# Side-Chain Variation in a Nanobody Facing a YCII-Related Domain

The binder described here covers a compact patch of its target where helix ends meet loops: a surface rich in proline, alanine and glycine, with a few charged side chains around it. The target is a YCII-related domain-containing protein from bacteria, and the binder is a nanobody, a single antibody domain that reaches its partner through three loops, CDR1, CDR2 and CDR3. All structures and all effects on binding reported below come from a structure prediction model, not from laboratory measurement.

Target sequence: MAAVSGHPPDITKEIRMRCMAIIKASPESEAGILPSERQLTAMGAFNQELLNAGVLLGGEGLHPSARGLRLQLDAHGSRVTSGPFAATGELIAGFWLLQVNTLDDAVAWLKRMPNPDNAPIEIELRPVFEAEDFGTAFTAEARALEDALRQQLAH

Starting nanobody sequence: EVQLVESGGGVVQPGGSLRLSCAASGSSLSINGAAWYRQAPGKQRELVALITAAGEIYSADSVKGRFTISRVNAKDTVYLQMNSLRPEDTALYYCYMFLKVSSDYANYWGQGTLVTVSS

Computed backbone of the complex, before any changes:
Amino acid sequence: MAAVSGHPPDITKEIRMRCMAIIKASPESEAGILPSERQLTAMGAFNQELLNAGVLLGGEGLHPSARGLRLQLDAHGSRVTSGPFAATGELIAGFWLLQVNTLDDAVAWLKRMPNPDNAPIEIELRPVFEAEDFGTAFTAEARALEDALRQQLAH
Amino acid sequence: EVQLVESGGGVVQPGGSLRLSCAASGSSLSINGAAWYRQAPGKQRELVALITAAGEIYSADSVKGRFTISRVNAKDTVYLQMNSLRPEDTALYYCYMFLKVSSDYANYWGQGTLVTVSS
Repeated sequence: MAAVSGHPPDITKEIRMRCMAIIKASPESEAGILPSERQLTAMGAFNQELLNAGVLLGGEGLHPSARGLRLQLDAHGSRVTSGPFAATGELIAGFWLLQVNTLDDAVAWLKRMPNPDNAPIEIELRPVFEAEDFGTAFTAEARALEDALRQQLAH
Repeated sequence: EVQLVESGGGVVQPGGSLRLSCAASGSSLSINGAAWYRQAPGKQRELVALITAAGEIYSADSVKGRFTISRVNAKDTVYLQMNSLRPEDTALYYCYMFLKVSSDYANYWGQGTLVTVSS
């Protein structure tokens, strides 16, 4: 995804960051209950607003954990565990990847999210790592490769 | 062919109890989620209670403490225990299930069972 790794040259300084907004699972989503037509339609319009403002870099809804897998890897090999998984509030129902100036900006956008079904919704917002956050462990060669990959994905 | 068969509705006095059941018919199925909805005359259908595949339970505020959803996987059956019934609980109650059937997933609705609370 073209999210950005690179910033255009800018005469006016602008501070930007990427943020993942993680929609937490609910009892309804983990029971396989689908959002209403009203909710889906309203959400589509909201996503269009985010896109038009240059805020939306990507996003998807996810199936319940009953349809999911966990892959665990260690020095001894791998293991696959099938869902469902417990602790519903720790599970994920969807996400956005956002381009914003601050986490507070992301919160302001997400407060505008429609909720016509009046369902409880919890969204966890996490800043996304950028190359400079890794220090010297992320070498110039590794950064160049990552930048090239992101550029290819943007096409 | 999967069908949901609801039963247990009827007429009961205020303060009484009923137990609704919903059985999924078919082979090679498992319940990955279930809920009870209700619709009173002239009202919109509303969620009453649900159980997730992991067994986590939610009940609507209007019935919390009075209604309990449960699941018996060996019977492919979901229940709604309804206690301390009130006239405003009068409605057509629908079973919903999210089922895994062999390797596929699908959502199913029952036909509804009528609960009437009156003296």

Residues are numbered sequentially along each chain, so nanobody positions do not follow an antibody numbering scheme.

In the starting model, CDR2 covers one side of the patch. Binder L50, T52 and Y58 sit against target P27, with L50 also touching E28 and T52 touching E30. Binder A53 and A54 lie on the loop residue P84, and the side chain of E56 hydrogen-bonds to T88 and to the backbone of A87 and T88. CDR3 covers the other side. Binder Y96 packs on target I33 and hydrogen-bonds to the backbone of G32, F98 spreads over A31, G32, P64 and R67, and Y105 packs on R67 while hydrogen-bonding to the backbone of A66. From CDR1, N32 rests on A66. This is the first working design; each variant below is compared with the working design of its moment, and replaces it only if it scores higher.

## 1. N32→T + Y105→H

The first variant joins a CDR1 substitution, N32→T, to a CDR3 substitution, Y105→H. Its predicted effect is negative, and the working design stays as it is. In that design both residues meet target A66, N32 by packing and Y105 through a hydrogen bond to the backbone, with the Y105 ring also lying on R67. With T32 and H105 the model finds no dependable placement for either side chain. Histidine is smaller than tyrosine and can carry positive charge, which may suit the neighborhood of the positively charged R67 poorly. The two changes are not separated, so neither can be blamed alone.

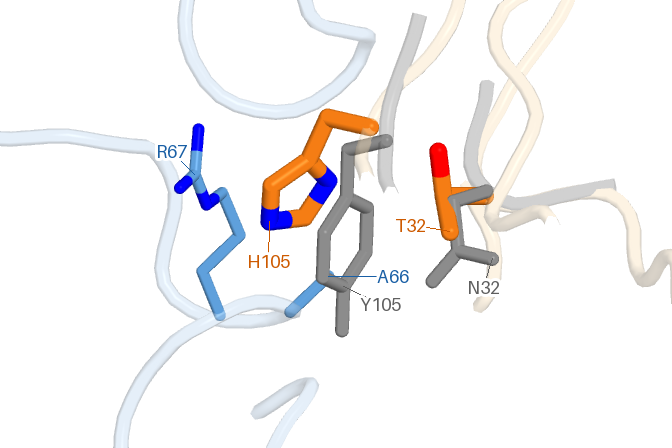
Binder substitutions N32→T and Y105→H near target A66 and R67, laid onto the working design's pose, with old side chains in gray, new ones in orange and target residues in blue. Here and below, any dashes link polar atoms that lie close in one sampled model; a bond that most other predictions lack is treated as absent in the text.

## 2. E56→G + Y96→V + Y105→F

Here E56→G in CDR2 is combined with Y96→V and Y105→F in CDR3. The variant scores far below the working design and is set aside. The three original side chains supply hydrogen bonds at separate points: E56 to target T88 and the A87–T88 backbone, Y96 to the G32 backbone, Y105 to the A66 backbone. Glycine, valine and phenylalanine have no side-chain group able to replace them, and the model no longer positions any of the three with confidence. Losing so much polar contact at once is a likely reason, though the share of each substitution stays unknown.

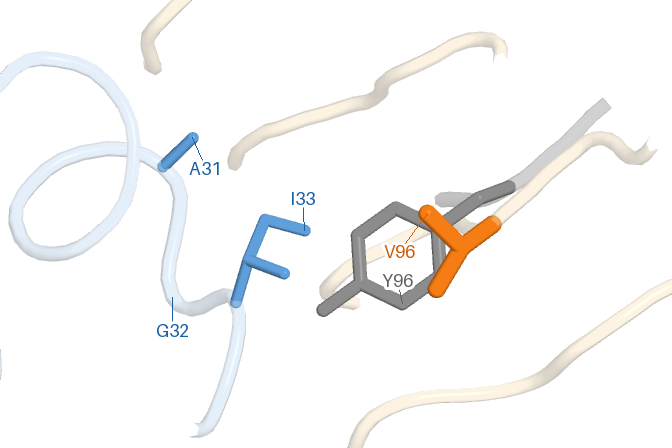
Binder substitution Y96→V near target A31, G32 and I33.

## 3. A34→G + N107→V

This variant pairs A34→G in CDR1 with N107→V in CDR3. It is predicted to weaken binding, plainly though not drastically, so the working design is retained. Both original residues sit at the margin of the interface: A34 just reaches target A31, and N107 makes slight contact with G32 and L34. G34 loses its touch altogether, while V107 keeps only a faint one with G32. Valine also gives up the polar group of asparagine. Contacts this small do not fully explain the drop.

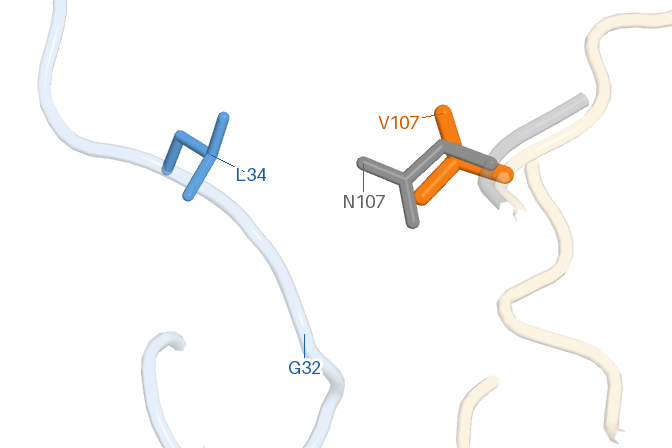
Binder substitution N107→V near target G32 and L34.

## 4. L50→R + Y96→I

L50→R in CDR2 and Y96→I in CDR3 are introduced together. The predicted effect is strongly negative, and neither substitution is carried forward. Binder L50 is a greasy side chain lying on target P27 and E28; Y96 combines ring packing on I33 with a hydrogen bond to the G32 backbone. The model gives no reliable position to R50 or I96. Arginine could in principle attract the negative E28, but it also puts a long charged chain where a compact nonpolar one had packed, and that cost may outweigh the attraction.

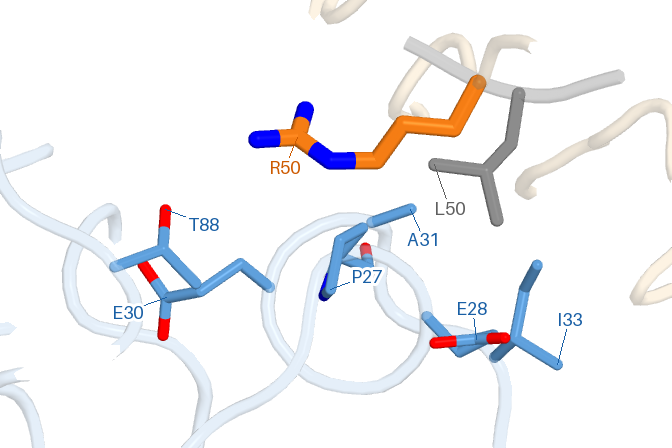
Binder substitution L50→R near target P27, E28, E30, A31, I33 and T88.

## 5. Y58→D + F98→E + Y105→P

Three aromatic residues change at once: Y58→D in CDR2, with F98→E and Y105→P in CDR3. The variant falls far below the working design, which remains in place. The original rings cover much of the patch, Y58 on target P27, F98 across A31, G32, P64 and R67, and Y105 on R67 with its bond to the A66 backbone. None of the replacements is placed confidently. Removing three aromatic surfaces together probably costs a great deal of packing, and the nearness of E98 to the positive R67 evidently does not make up for it.

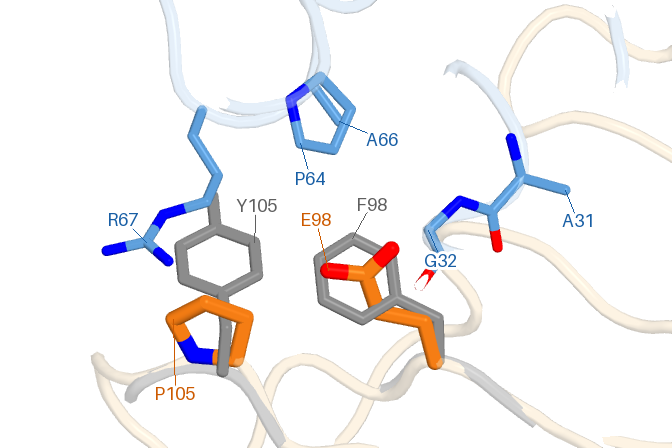
Binder substitutions F98→E and Y105→P near target A31, G32, P64, A66 and R67, laid onto the working design's pose.

## 6. G33→S + F98→Q

The next variant carries G33→S in CDR1 and F98→Q in CDR3. It is predicted to weaken binding severely, and the working design does not change. Binder G33 only grazes target A31, whereas F98 is a broad contact over A31, G32, P64 and R67. Neither S33 nor Q98 settles into a trustworthy position. Glutamine is polar and lacks a ring, so it is a poor substitute for phenylalanine on a mostly nonpolar surface; whether the serine adds to the damage cannot be told.

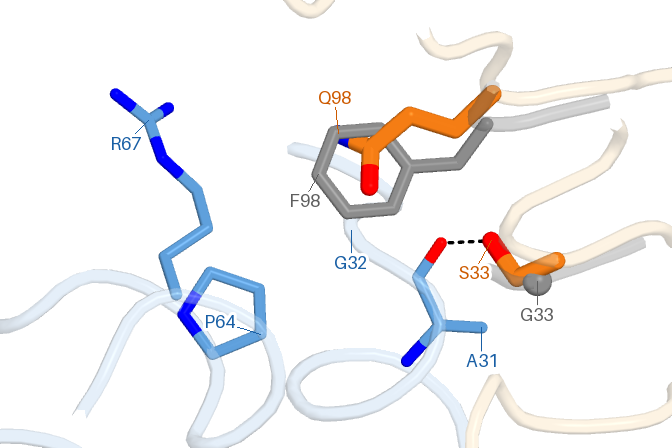
Binder substitutions G33→S and F98→Q near target A31, G32, P64 and R67.

## 7. L50→I + I51→P + Y96→F

Two neighboring CDR2 substitutions, L50→I and I51→P, accompany Y96→F in CDR3. This variant too scores far below the working design and is not kept. L50 packs on target P27 and E28, I51 makes only marginal contact with A31, and Y96 holds I33 and the G32 backbone. All three new residues lack a confident placement. Two of the changes are conservative in size and polarity; proline is the exception, since it restricts the backbone and may disturb the shape of CDR2. That remains a suspicion, because the three are never separated.

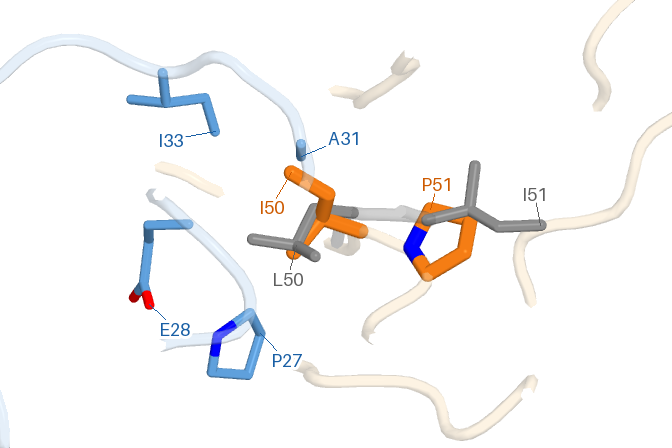
Binder substitutions L50→I and I51→P near target P27, E28, A31 and I33, laid onto the working design's pose.

## 8. G33→Y + E56→V + N107→M

One substitution falls in each loop: G33→Y in CDR1, E56→V in CDR2 and N107→M in CDR3. The predicted effect is strongly negative, and the working design is kept. Of the three original residues, only E56 makes substantial contact, through its hydrogen bonds to target T88 and the A87–T88 backbone; G33 and N107 lie at the edges of A31 and of G32 and L34. The model cannot place the new side chains with confidence. Valine cannot replace the hydrogen bonds of glutamate, and tyrosine is far bulkier than glycine, so either could contribute.

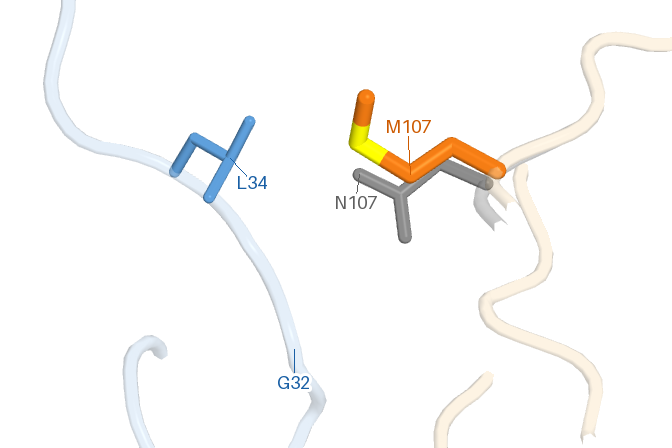
Binder substitution N107→M near target G32 and L34, laid onto the working design's pose.

## 9. G33→V + T52→K + Y96→V

G33→V in CDR1, T52→K in CDR2 and Y96→V in CDR3 are tested as a set. Binding is predicted to weaken greatly, and the set is dropped. T52 is a small residue resting on target P27 and E30, and Y96 provides both packing on I33 and a bond to the G32 backbone. No dependable contact is modelled for any of the replacements. A lysine near E30 might look favorable by charge, yet it is much larger than threonine, and valine lacks both the ring and the hydroxyl of Y96. The cause cannot be narrowed further.

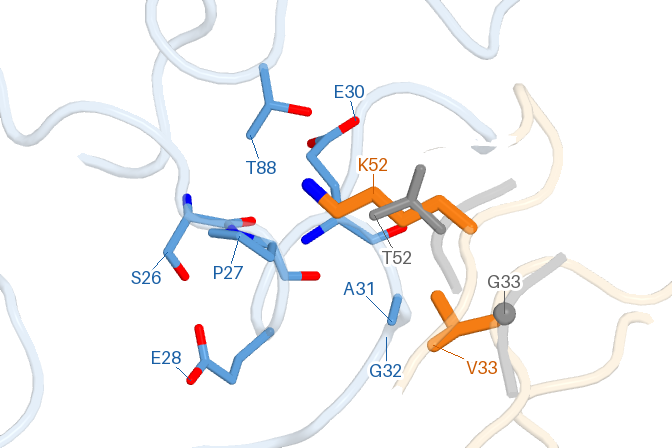
Binder substitutions G33→V and T52→K near target S26, P27, E28, E30, A31, G32 and T88, laid onto the working design's pose.

## 10. Y96→F + F98→Y

Both substitutions lie in CDR3, and together they move a hydroxyl group from one ring to another: Y96→F and F98→Y. The predicted effect is positive, and this variant becomes the working design. F96 gives up the hydrogen bond to the target G32 backbone but still packs on G32 and I33. Y98 stays on A31, G32 and P64, and now hydrogen-bonds to R67. A plausible reading is that a polar group is more useful beside charged R67 than beside I33, although the pair is scored only as a unit.

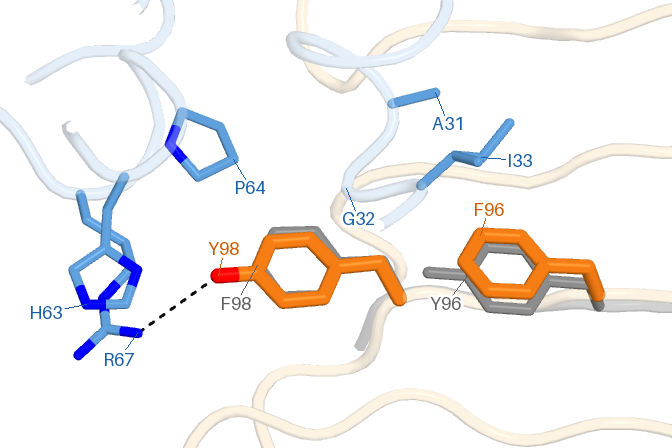
Binder substitutions Y96→F and F98→Y near target A31, G32, I33, H63, P64 and R67.

## 11. G33→H + T52→R

G33→H in CDR1 is joined with T52→R in CDR2. The variant scores far below the new working design, which stands. Binder G33 barely meets target A31, and T52 packs on P27 and E30. Neither H33 nor R52 is given a reliable pose. Both replacements are considerably larger than the residues they displace, so crowding is a reasonable suspicion; the possible attraction between R52 and E30 does not rescue the result.

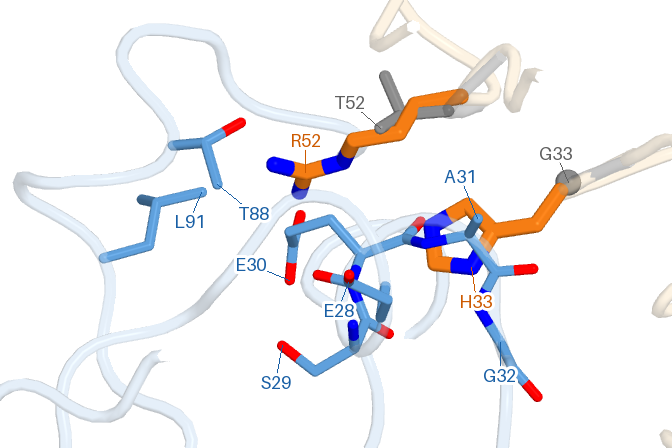
Binder substitutions G33→H and T52→R near target E28, S29, E30, A31, G32, T88 and L91, laid onto the working design's pose.

## 12. A54→Y + Y105→W

A54→Y in CDR2 and Y105→W in CDR3 each enlarge a side chain. The variant scores above the working design and takes its place. Y54 extends the earlier contact with target P84 to F85 and A86, while W105 packs on A66 as well as R67, where Y105 had packed on R67 alone in the preceding model. The binder's A53 also gains a backbone-to-backbone hydrogen bond with E30. Broader aromatic packing is the likely benefit, but this variant cannot show which ring supplies it.

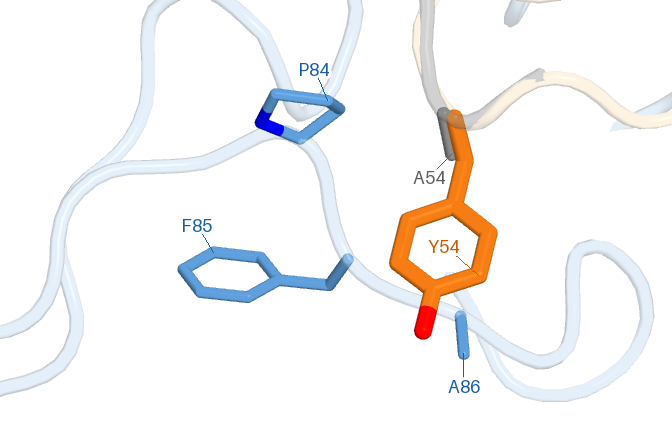
Binder substitution A54→Y near target P84, F85 and A86.

## 13. Y54→A + Y98→A + W105→Y

This variant returns positions 54 and 105 to their earlier residues, Y54→A and W105→Y, and adds Y98→A. It is predicted to weaken binding, and the working design is unchanged. A54 keeps only target P84, Y105 keeps only R67, and A98 retains G32 but loses P64. Some contacts appear elsewhere: L50 reaches A31, and N107 hydrogen-bonds to the G32 backbone. These do not offset the loss, which probably reflects reduced aromatic surface, with no way to divide it among the three positions.

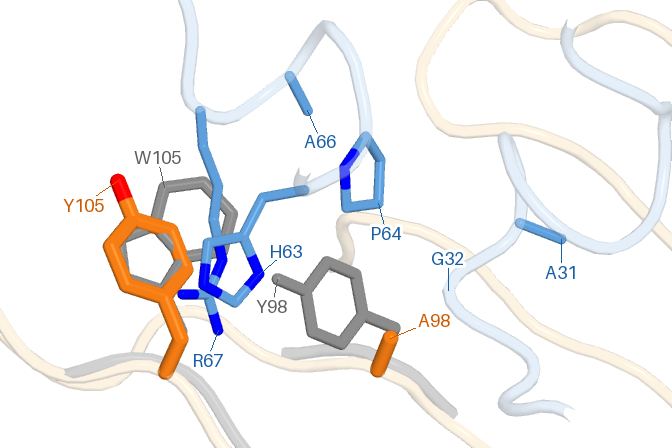
Binder substitutions Y98→A and W105→Y near target A31, G32, H63, P64, A66 and R67.

## 14. A34→L + A35→D

Two adjacent CDR1 alanines are replaced, A34→L and A35→D. The predicted effect is strongly negative, so both alanines remain. Each makes only light contact in the working design, A34 with target A31 and A35 with I33. The model does not place L34 or D35 dependably. Aspartate brings negative charge close to a nonpolar isoleucine, and leucine adds bulk in a tight spot; either may be responsible.

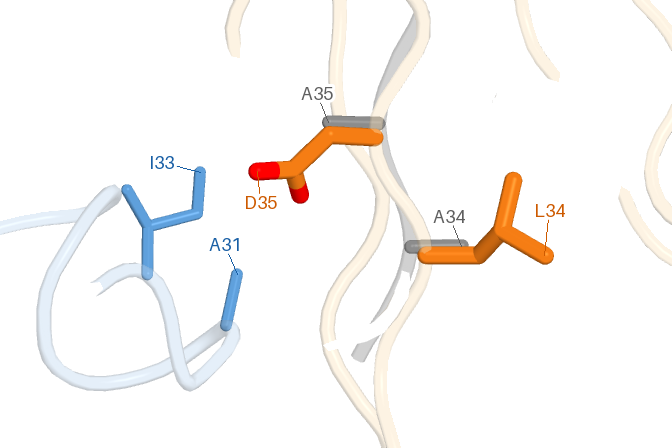
Binder substitutions A34→L and A35→D near target A31 and I33, laid onto the working design's pose.

## 15. A53→F + F96→W

A53→F in CDR2 and F96→W in CDR3 both add aromatic bulk. The variant scores far below the working design and goes no further. At first sight little is lost locally: F53 still packs on target P84, and W96 still packs on G32 and I33. However, A53's backbone bond with E30 disappears, as do the contacts of T52 with E30, Y58 with P27 and Y98 with P64. New contacts from N32 to the backbone of E30 and A31, and from L47 to I33, do not compensate. The spread of these losses suggests that the larger side chains shift the binder on its site.

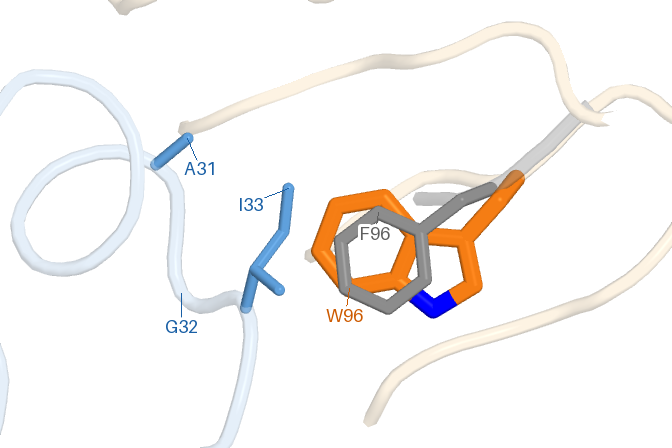
Binder substitution F96→W near target A31, G32 and I33.

## 16. L50→P + T52→D

Both substitutions fall in CDR2: L50→P and T52→D. Binding is predicted to weaken greatly, and the working design persists. L50 packs on target P27 and E28, T52 on P27 and E30. Neither P50 nor D52 is modelled with confidence. Aspartate would bring negative charge towards E30, which is also negative, so repulsion is a likely contributor, while proline removes the longer nonpolar side chain of leucine.

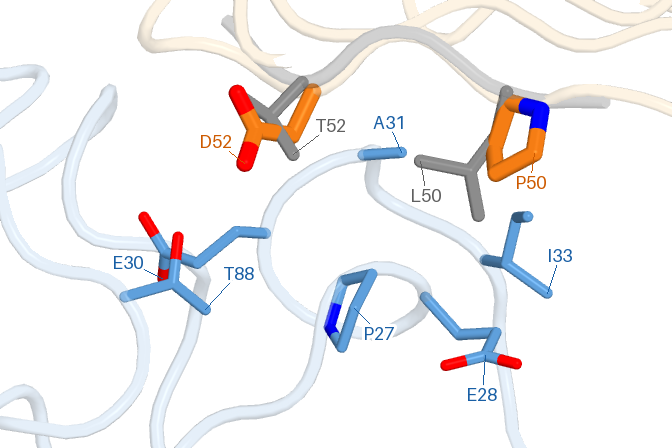
Binder substitutions L50→P and T52→D near target P27, E28, E30, A31, I33 and T88, laid onto the working design's pose.

## 17. Y54→A + Y58→M + N107→Q

Y54→A and Y58→M in CDR2 accompany N107→Q in CDR3. The variant is predicted to strengthen binding, and it becomes the working design. A54 retreats to target P84 alone, and the backbone bond between A53 and E30 is lost. M58 still packs on P27, T52 now also touches A31, and Q107 turns a marginal contact into a hydrogen bond to the G32 backbone with packing on L34. Glutamine's longer polar side chain may explain that firmer hold, but the gain belongs to the three substitutions jointly.

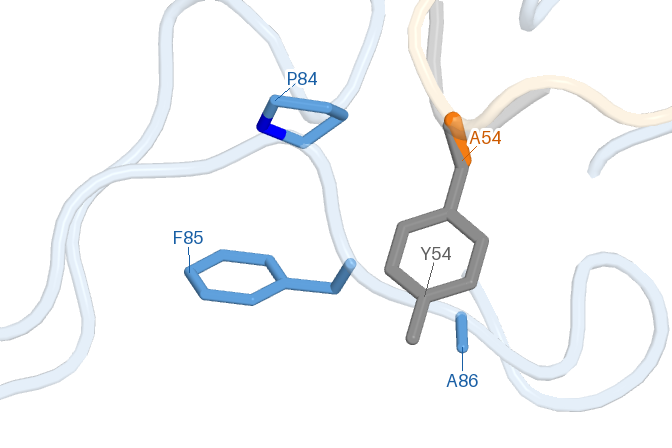
Binder substitution Y54→A near target P84, F85 and A86.

## The final design

The last variant is the best design overall, and it scores far above the starting nanobody. It differs from the start at five positions: Y58→M, Y96→F, F98→Y, Y105→W and N107→Q. Position 54 ends as the alanine it began with.

Final nanobody sequence: EVQLVESGGGVVQPGGSLRLSCAASGSSLSINGAAWYRQAPGKQRELVALITAAGEIMSADSVKGRFTISRVNAKDTVYLQMNSLRPEDTALYYCFMYLKVSSDWAQYWGQGTLVTVSS

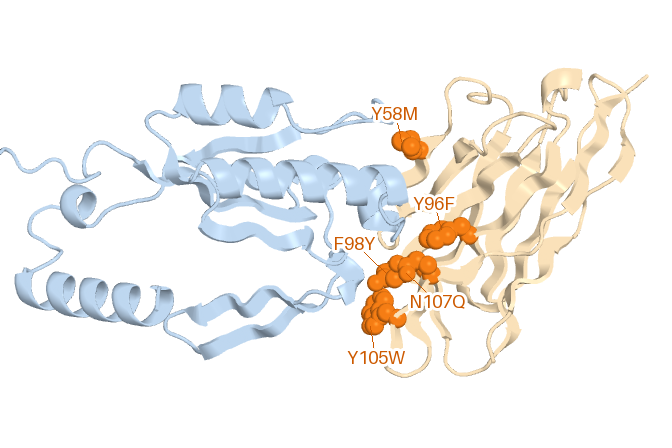
The whole final complex, with the target in pale blue, the binder in pale orange and the side chains that differ from the start shown as orange spheres.

## What this target wants from a binder

The predictions favor a CDR3 that lays aromatic rings over the loop at G32 and I33 and the surface around P64, A66 and R67. Phenylalanine at 96, tyrosine at 98 and tryptophan at 105 fill these roles in the final design. Valine, isoleucine and tryptophan at 96, and alanine, glutamine and glutamate at 98, appear only in variants that score lower, always beside other substitutions. At 107, a polar side chain long enough to reach the G32 backbone and L34 looks useful; valine and methionine occur only in weaker variants.

CDR2 calls for compact, well-fitted residues. Leucine at 50 and threonine at 52 sit against P27 and its neighboring glutamates, and every variant that changes either one scores far lower, whether the newcomer is charged or, at 50, nonpolar. Alanine at 53 and 54 suffices against P84, although tyrosine at 54 also features in one improved design. Position 58 accepts a nonpolar methionine on P27, while E56 is best kept for its hydrogen bonding to T88.

In CDR1, the predictions favor keeping N32 and the small residues G33, A34 and A35, since no variant altering them scores higher. What to avoid, then, is bulk where the binder is tightly fitted, added charge near P27 and E30, and the loss of aromatic surface in CDR3. Because substitutions were always combined, these lessons describe tendencies in the predictions, not the proven effect of any single residue.